The starting design is a nanobody set against the bacterial protein "Molecular ruler co-factor for RNA new fold", or possibly one domain of it.

Target: MVRKRVPLRMCAGCGEMKPKKELVRVVKAPDQKDEDGRVVRPGEISLDPTGRKPGRGAYVCRDINCLRAARKARRLERAFSCQIPAEVYDRLEEEIGK

Starting nanobody: QVQLVESGGGLVQAGGSLRLSCAASGFTFDDAYAYWYRQAPGKEREWVAAIFLGTGWARYADSVKGRFTISRDNAKNTVYLQMNSLKPEDTAVYYCNVVPMEDDDDSSEYWGQGTQVTVSA

Modelled complex:
């Protein structure tokens, strides 16, 4: 009947729907909290090439221009509900450019 | 335990409107991507619209842009597709697909059973 569906995800940069394998996951790890529920260390935001890092994920093309577009439009901040410092973005851009 | 139920399909004349609903249960809704697909007789299933449930950011296929609007009500765990200015070529079975943000397993696909939309000339 129908061949197996190719999983699609929306790129946070360009907004295009692409096969998941053409994208890279950006993940925000869970915050570390003390026994009172206070955040003692915010979850790290990093690239997740294998898709196995714990946390909330968003996807971008493997294209520095898409990451820069997501940065300009603050789409990762909206997806993660947090502020993202410039040095974190700079690291992500450096990694995706490799 | 995850269940998706589409509703709102039916027969409508060209130029008319329908609103499809996709009710979800069994997971945290606002932490997911939701999609509408459609499949016309004899054709491949095609993507129609997508929304990130956390922010409401939406994207559309060119064939429906300007006529269809995807939306959500996270309190009701429901995704909607408002279809306006319907055309006979919009006739298809419409499917809802939801993918949680934490779910990276390719075998974890959540689909509804589909709802028929028929647009008469």
């Amino acid at each position: 009947m129908v061949r197996k569906r190719v999983p699609l995800r929306m790129c946070a940069g360009c907004g295009e729907m692409k096969p998941k394998k053409e994208l890279v996951r950006v993940v925000k790890a869970p915050d570390q909290k003390d026994e009172d529920g206070r955040v003692v260390r915010p979850g790290e935001i990093s690239l997740d090439p294998t898709g196995r890092k714990p946390g909330r994920g968003a996807y971008v093309c493997r294209d520095i221009n898409c990451l820069r577009a997501a940065r300009k439009a603050r789409r990762l901040e909206r997806a993660f509900s947090c502020q993202i410092p410039a040095e974190v973005y700079d690291r992500l851009e450096e990694e995706i450019g490799k | 335990q995850v269940q998706l139920v589409e509703s709102g399909g039916g027969l409508v004349q060209a130029g008319g409107s329908l609103r499809l609903s996709c009710a979800a249960s069994g997971f945290t809704f606002d932490d997911a991507y939701a999609y509408w697909y459609r499949q016309a007789p004899g054709k491949e299933r095609e993507w129609v619209a997508a929304i990130f449930l956390g922010t409401g950011w939406a994207r559309y296929a060119d064939s429906v842009k300007g006529r269809f609007t995807i939306s959500r009500d996270n309190a009701k765990n429901t995704v909607y597709l408002q279809m306006n200015s319907l055309k006979p070529e919009d006739t298809a079975v419409y499917y809802c697909n939801v993918v949680p943000m934490e779910d990276d397993d390719d075998s974890s696909e959540y689909w509804g059973q589909g709802t028929q939309v028929t647009v008469s000339a």

Numbering runs sequentially along each chain, without an antibody scheme. The binder's CDR1 reaches target L8, M17, R56 and G57. CDR2 lies against target M10, G15, M17 and the helical residues R75 and R78, while CDR3 meets target R9, K20, G55 to G57 and Y59. All structures here are predictions, and the binding outcomes are computed from them rather than measured. Each design makes one replacement in the baseline, the best binder so far.

Problem: Y35 in CDR1 hydrogen-bonds to the backbone of target L8 and rests on target M17. What does Y35→D do?

Solution: It is predicted to be deleterious, and the model cannot place the binder reliably. A short, charged side chain probably makes a poor neighbour for methionine.

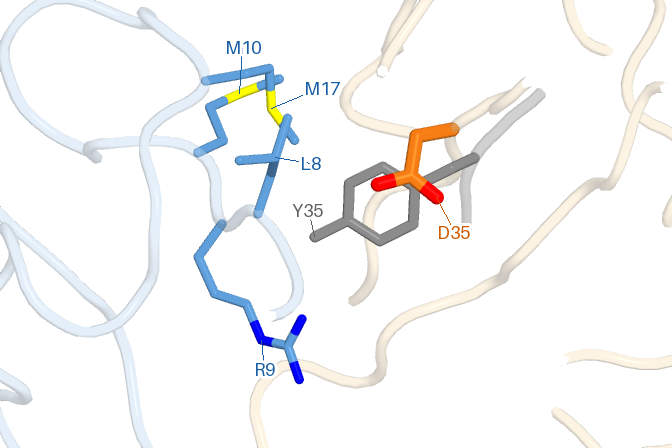
Y35→D near target L8, R9, M10 and M17, with the old side chain gray, the new one orange and the target's residues blue. Here and below, any dashes link polar atoms that lie close in one sampled model; the text follows the consensus of the predictions, so the two can differ.

Problem: M101 in CDR3 lies against target R56 and G57. How does M101→D fare?

Solution: Predicted affinity is lower, with no dependable pose. Despite the nearby arginine, this spot may need methionine's nonpolar length more than a negative charge.

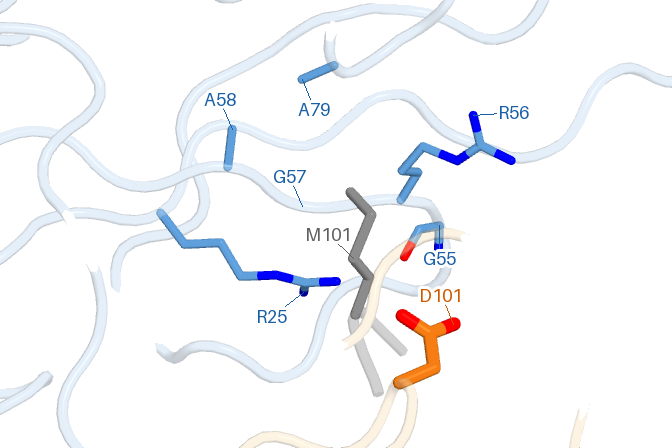
M101→D near target R25, R56, G57 and A79.

Problem: F52 in CDR2 only grazes target R56 and A79. What follows from F52→R?

Solution: The replacement is predicted to be neutral. R52 contacts target A79, and binder E44 and E102 gain salt bridges to target R3 and R56. Binder Y33 reaches target M10, while M101 loses target R56. These shifts bring no net advantage.

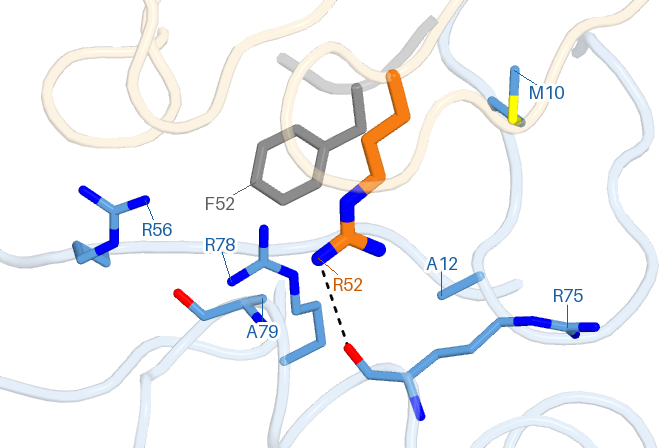
F52→R near target M10, R56, R75 and A79.

Problem: Does F52→L, putting a smaller hydrophobe by target R56 and A79, matter?

Solution: Predicted affinity is about the same. L52 makes no lasting contact, though the backbone of binder M101 gains a hydrogen bond to target R25. The ring apparently contributes little in this baseline.

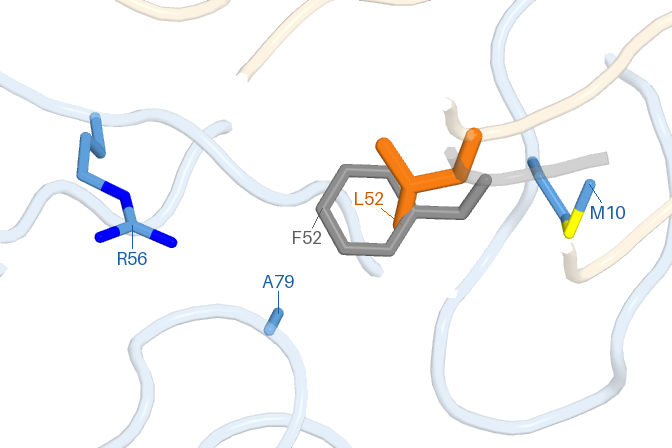
F52→L near target M10, R56 and A79.

Problem: R59 in CDR2 leans on target M10 and G15 and hydrogen-bonds to the G15 backbone. What about R59→F?

Solution: This design underperforms in silico, and its placement is uncertain. A bulky nonpolar ring may sit badly beside exposed polar backbone.

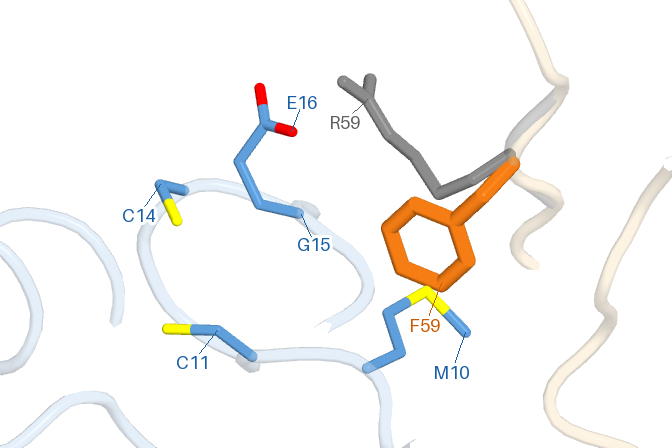
R59→F, laid onto the baseline pose, near target M10, G15 and E16.

Problem: N97 in CDR3 has no persistent contact with the target. What is the effect of N97→S?

Solution: No real change in affinity is expected. Serine also stays clear of the target, so this polar exchange probably goes unfelt.

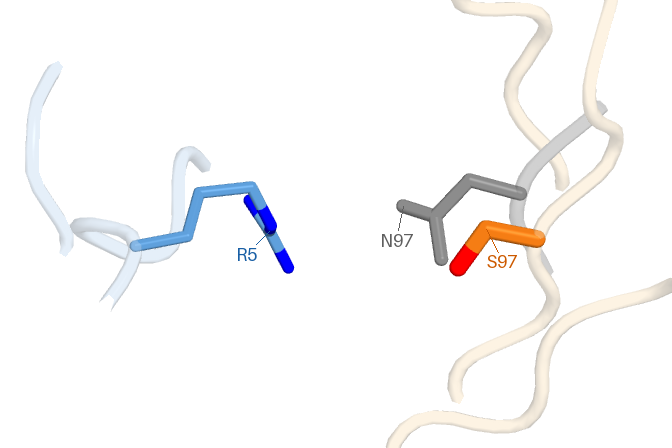
N97→S near target R5.

Problem: D31 in CDR1 forms a salt bridge with target R56. How does the longer acid in D31→E compare?

Solution: It performs comparably in silico. E31 keeps the bridge and also lies against the arginine, suggesting that either length can deliver the charge.

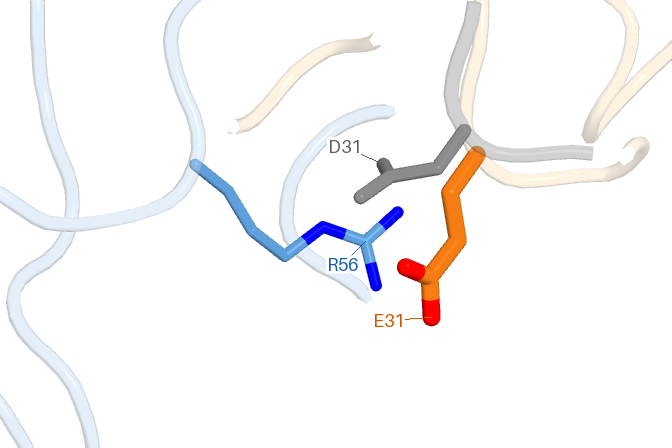
D31→E near target R56.

Problem: D106 in CDR3 makes no consistent target contact. What happens with D106→S?

Solution: The predicted effect is neutral. S106 just brushes target K20, and the removed charge had no regular partner to lose.

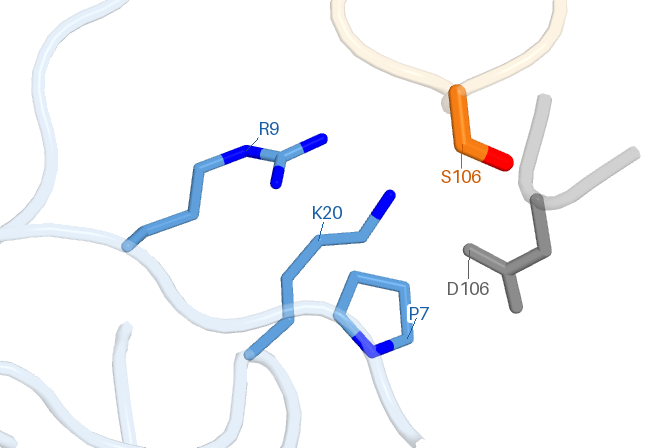
D106→S near target P7, R9 and K20.

Problem: Y35→F removes the hydroxyl from the residue that bonds to target L8 and rests on target M17. What results?

Solution: Predicted affinity holds level. F35 loses the hydrogen bond but stays on M17. Taken with the aspartate result, this suggests that the ring matters more than its hydroxyl.

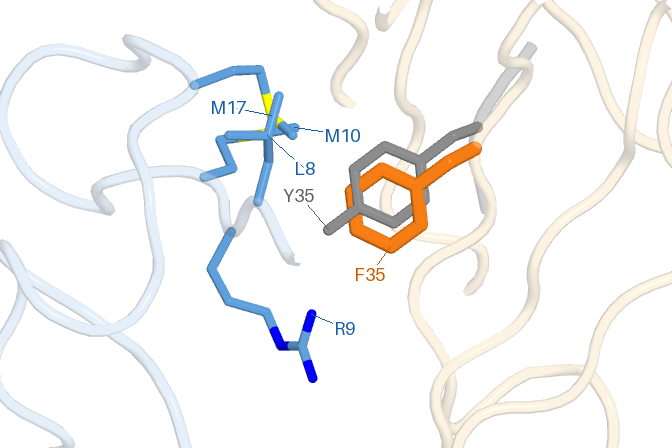
Y35→F near target L8 and M17.

Problem: T55 in CDR2 sits against target R78. What does T55→Y bring?

Solution: The design is expected to bind much like the baseline. Y55 covers target R78 and A79, and the backbone of binder M101 bonds to target R25. Extra contact with this helix seems to earn nothing.

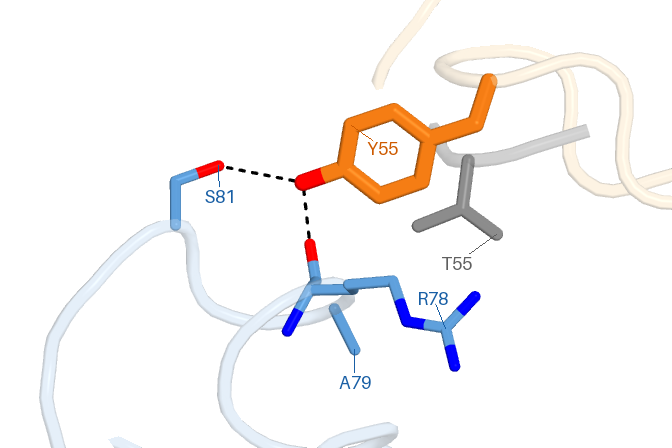
T55→Y near target R78, A79 and S81.

Problem: W57 in CDR2 lies against target R75. How does W57→L perform?

Solution: It is expected to reduce affinity, and no trustworthy pose emerges. Leucine may lack the reach or flat surface to lie along the arginine.

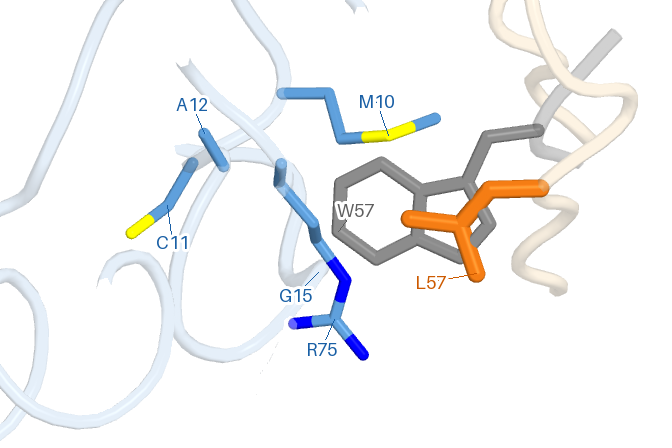
W57→L near target M10, A12 and R75.

Problem: Y33 in CDR1 hydrogen-bonds to the backbone of target G57. What comes of Y33→H?

Solution: This is predicted to be neutral. The shorter histidine holds no regular target contact, so the bond appears dispensable in this baseline.

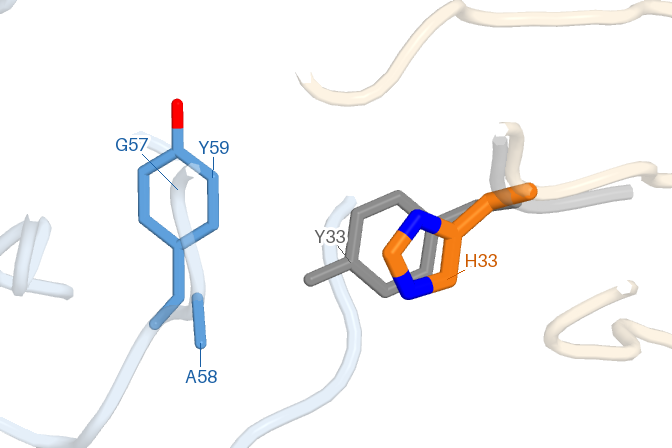
Y33→H near target G57, A58 and Y59.

Problem: M101→E sets an acid of about methionine's length against target R56 and G57. What is the outcome?

Solution: The design is expected to be a weaker binder, and the model settles on no reliable pose. Since both acids underperform, charge is a likelier cause than length.

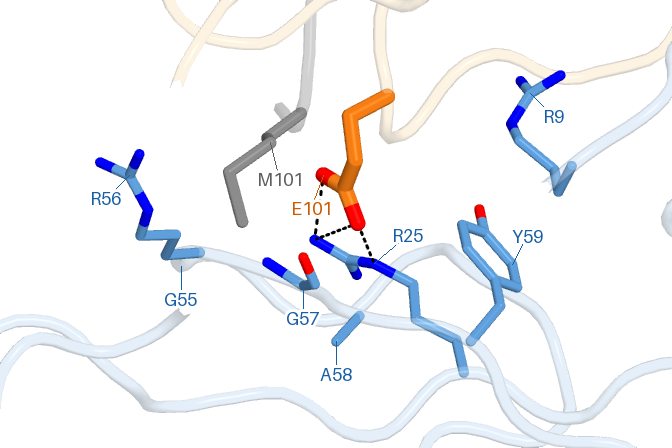
M101→E near target R25, R56, G57 and Y59.

Problem: W57→R exchanges the ring against target R75 for an arginine. How does that turn out?

Solution: Predicted affinity is little changed. R57 contacts target M10 and R75 and hydrogen-bonds to the backbone of target A12. Its reach and flat end, which leucine lacks, may offset having two positive charges close together.

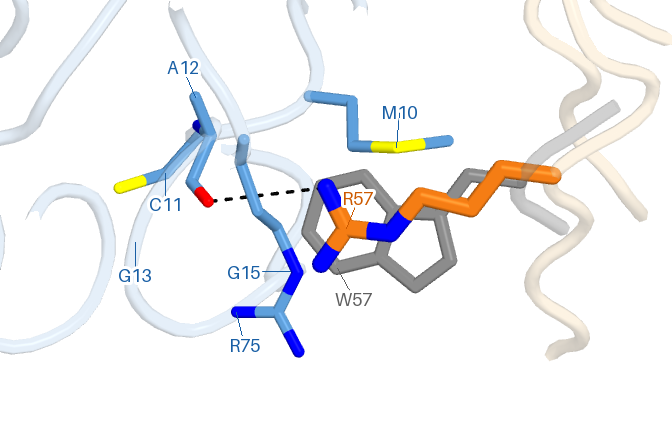
W57→R near target M10, A12 and R75.

Problem: R59→G removes the side chain that meets target M10 and G15. What does it do?

Solution: The design roughly matches the baseline in silico, although G59 hardly reaches M10. The phenylalanine result therefore probably reflects what was added more than the loss of arginine.

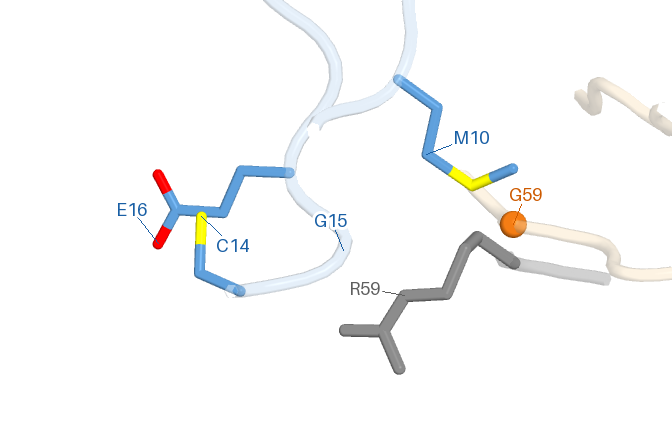
R59→G near target M10, G15 and E16.

Problem: L53 in CDR2 has no sustained target contact. What is the effect of L53→I?

Solution: It is expected to enhance affinity, and the design becomes the baseline. I53 also stays off the target, but binder D31 now lies against target R56 and binder Y35 against target R9. Branching nearer the backbone may adjust the loop, though the contacts do not establish a cause.

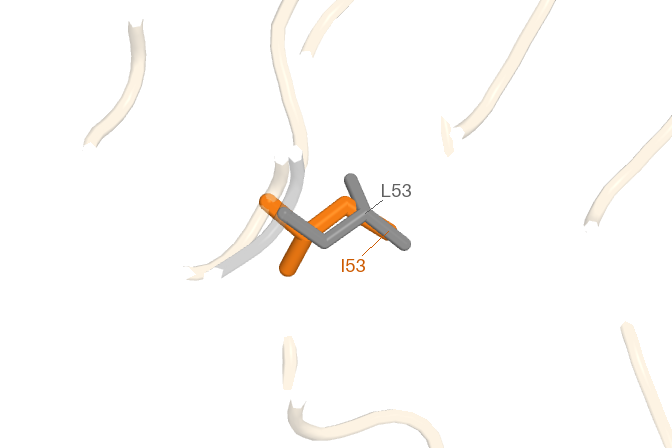
L53→I, with no target residue close enough to be drawn.

Problem: With I53 in place, T55→G removes the side chain resting on target R78. How does it fare?

Solution: Predicted affinity is much higher, so this replacement is carried forward too. G55 makes no lasting contact itself. Binder F52 now packs against target M10 and A12, and binder Y33 bonds to the target G57 backbone. Binder D31, Y35 and W47 lose packing against target R56, R9 and L8, respectively. Glycine may let CDR2 turn and settle in a way that threonine and tyrosine do not.

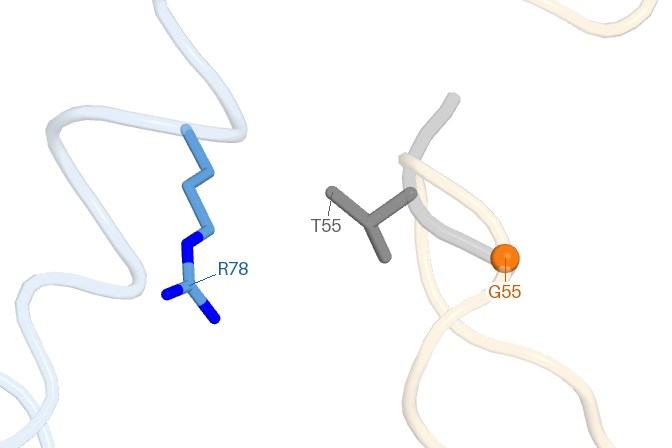
T55→G near target R78.

Problem: W57 now spans target M10, A12, C14, G15 and R75. What does W57→F change?

Solution: It is predicted to be neutral. F57 keeps all these contacts except C14, while binder R59 loses a salt bridge to target E16. A single flat ring seems to cover enough of the patch.

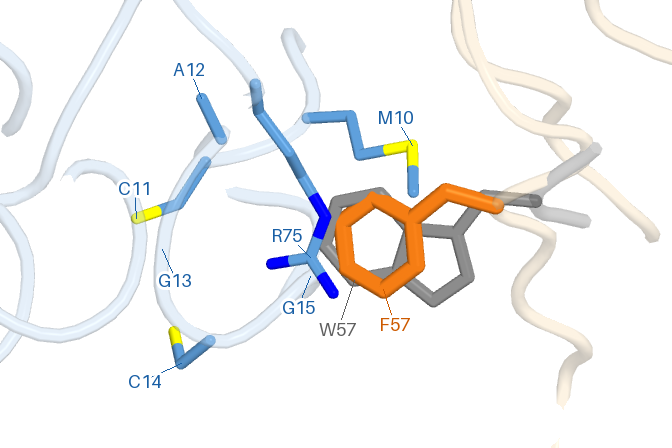
W57→F near target M10, A12, C14, G15 and R75.

Problem: In this baseline, R59 contacts target M10 and G15, bonds to the G15 backbone and pairs with target E16. What follows from R59→L?

Solution: This is expected to be a far weaker binder. L59 keeps the packing but neither polar interaction. Binder F52 loses target A12 and R75, and binder W57 loses target C14, although binder D105 gains a salt bridge to target K20. Like phenylalanine, leucine may crowd polar groups without pairing with them, whereas glycine, tried on the earlier baseline, could leave room for water.

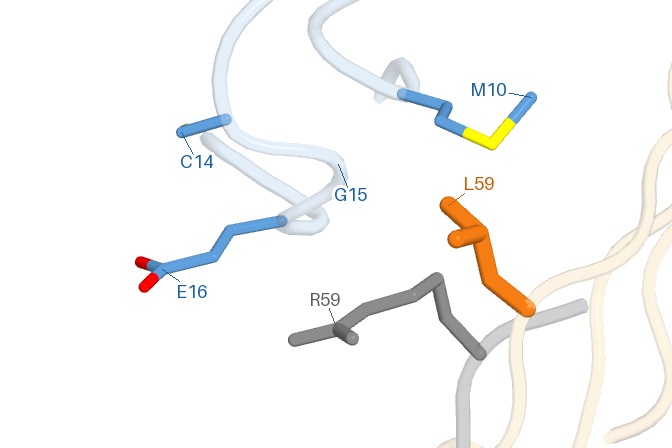
R59→L near target M10, C14, G15 and E16.

The best design overall is L53→I + T55→G. It far outperforms the start in silico, and its predicted interface is moderately confident.

Final nanobody: QVQLVESGGGLVQAGGSLRLSCAASGFTFDDAYAYWYRQAPGKEREWVAAIFIGGGWARYADSVKGRFTISRDNAKNTVYLQMNSLKPEDTAVYYCNVVPMEDDDDSSEYWGQGTQVTVSA

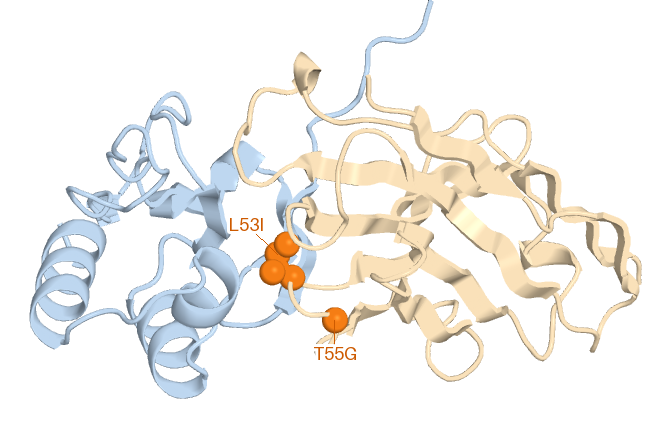
The final complex, with the target pale blue, the binder pale orange and the side chains that differ from the start as orange spheres.

For this target, the predictions favor a CDR2 that settles over target M10, A12 and R75. Isoleucine at binder 53 and especially glycine at 55 appear to help indirectly, with F52 joining that patch once glycine is present. Binder 57 suits a long or flat side chain, such as tryptophan, phenylalanine or arginine. Arginine at binder 59 complements target G15 and E16, although glycine is tolerated in the starting design.

Elsewhere, the predictions favor an aromatic ring at binder 35 against target M17, and methionine at binder 101, which finally lies against target R56, A79 and F80. Either acid at binder 31 can pair with target R56, and binder D106 and E109 end up paired with target K20 and R9. Yet the target's many basic residues do not make acids welcome everywhere. The replacements to avoid, by these predictions, are aspartate at binder 35, either acid at 101, leucine at 57, and leucine or phenylalanine at 59.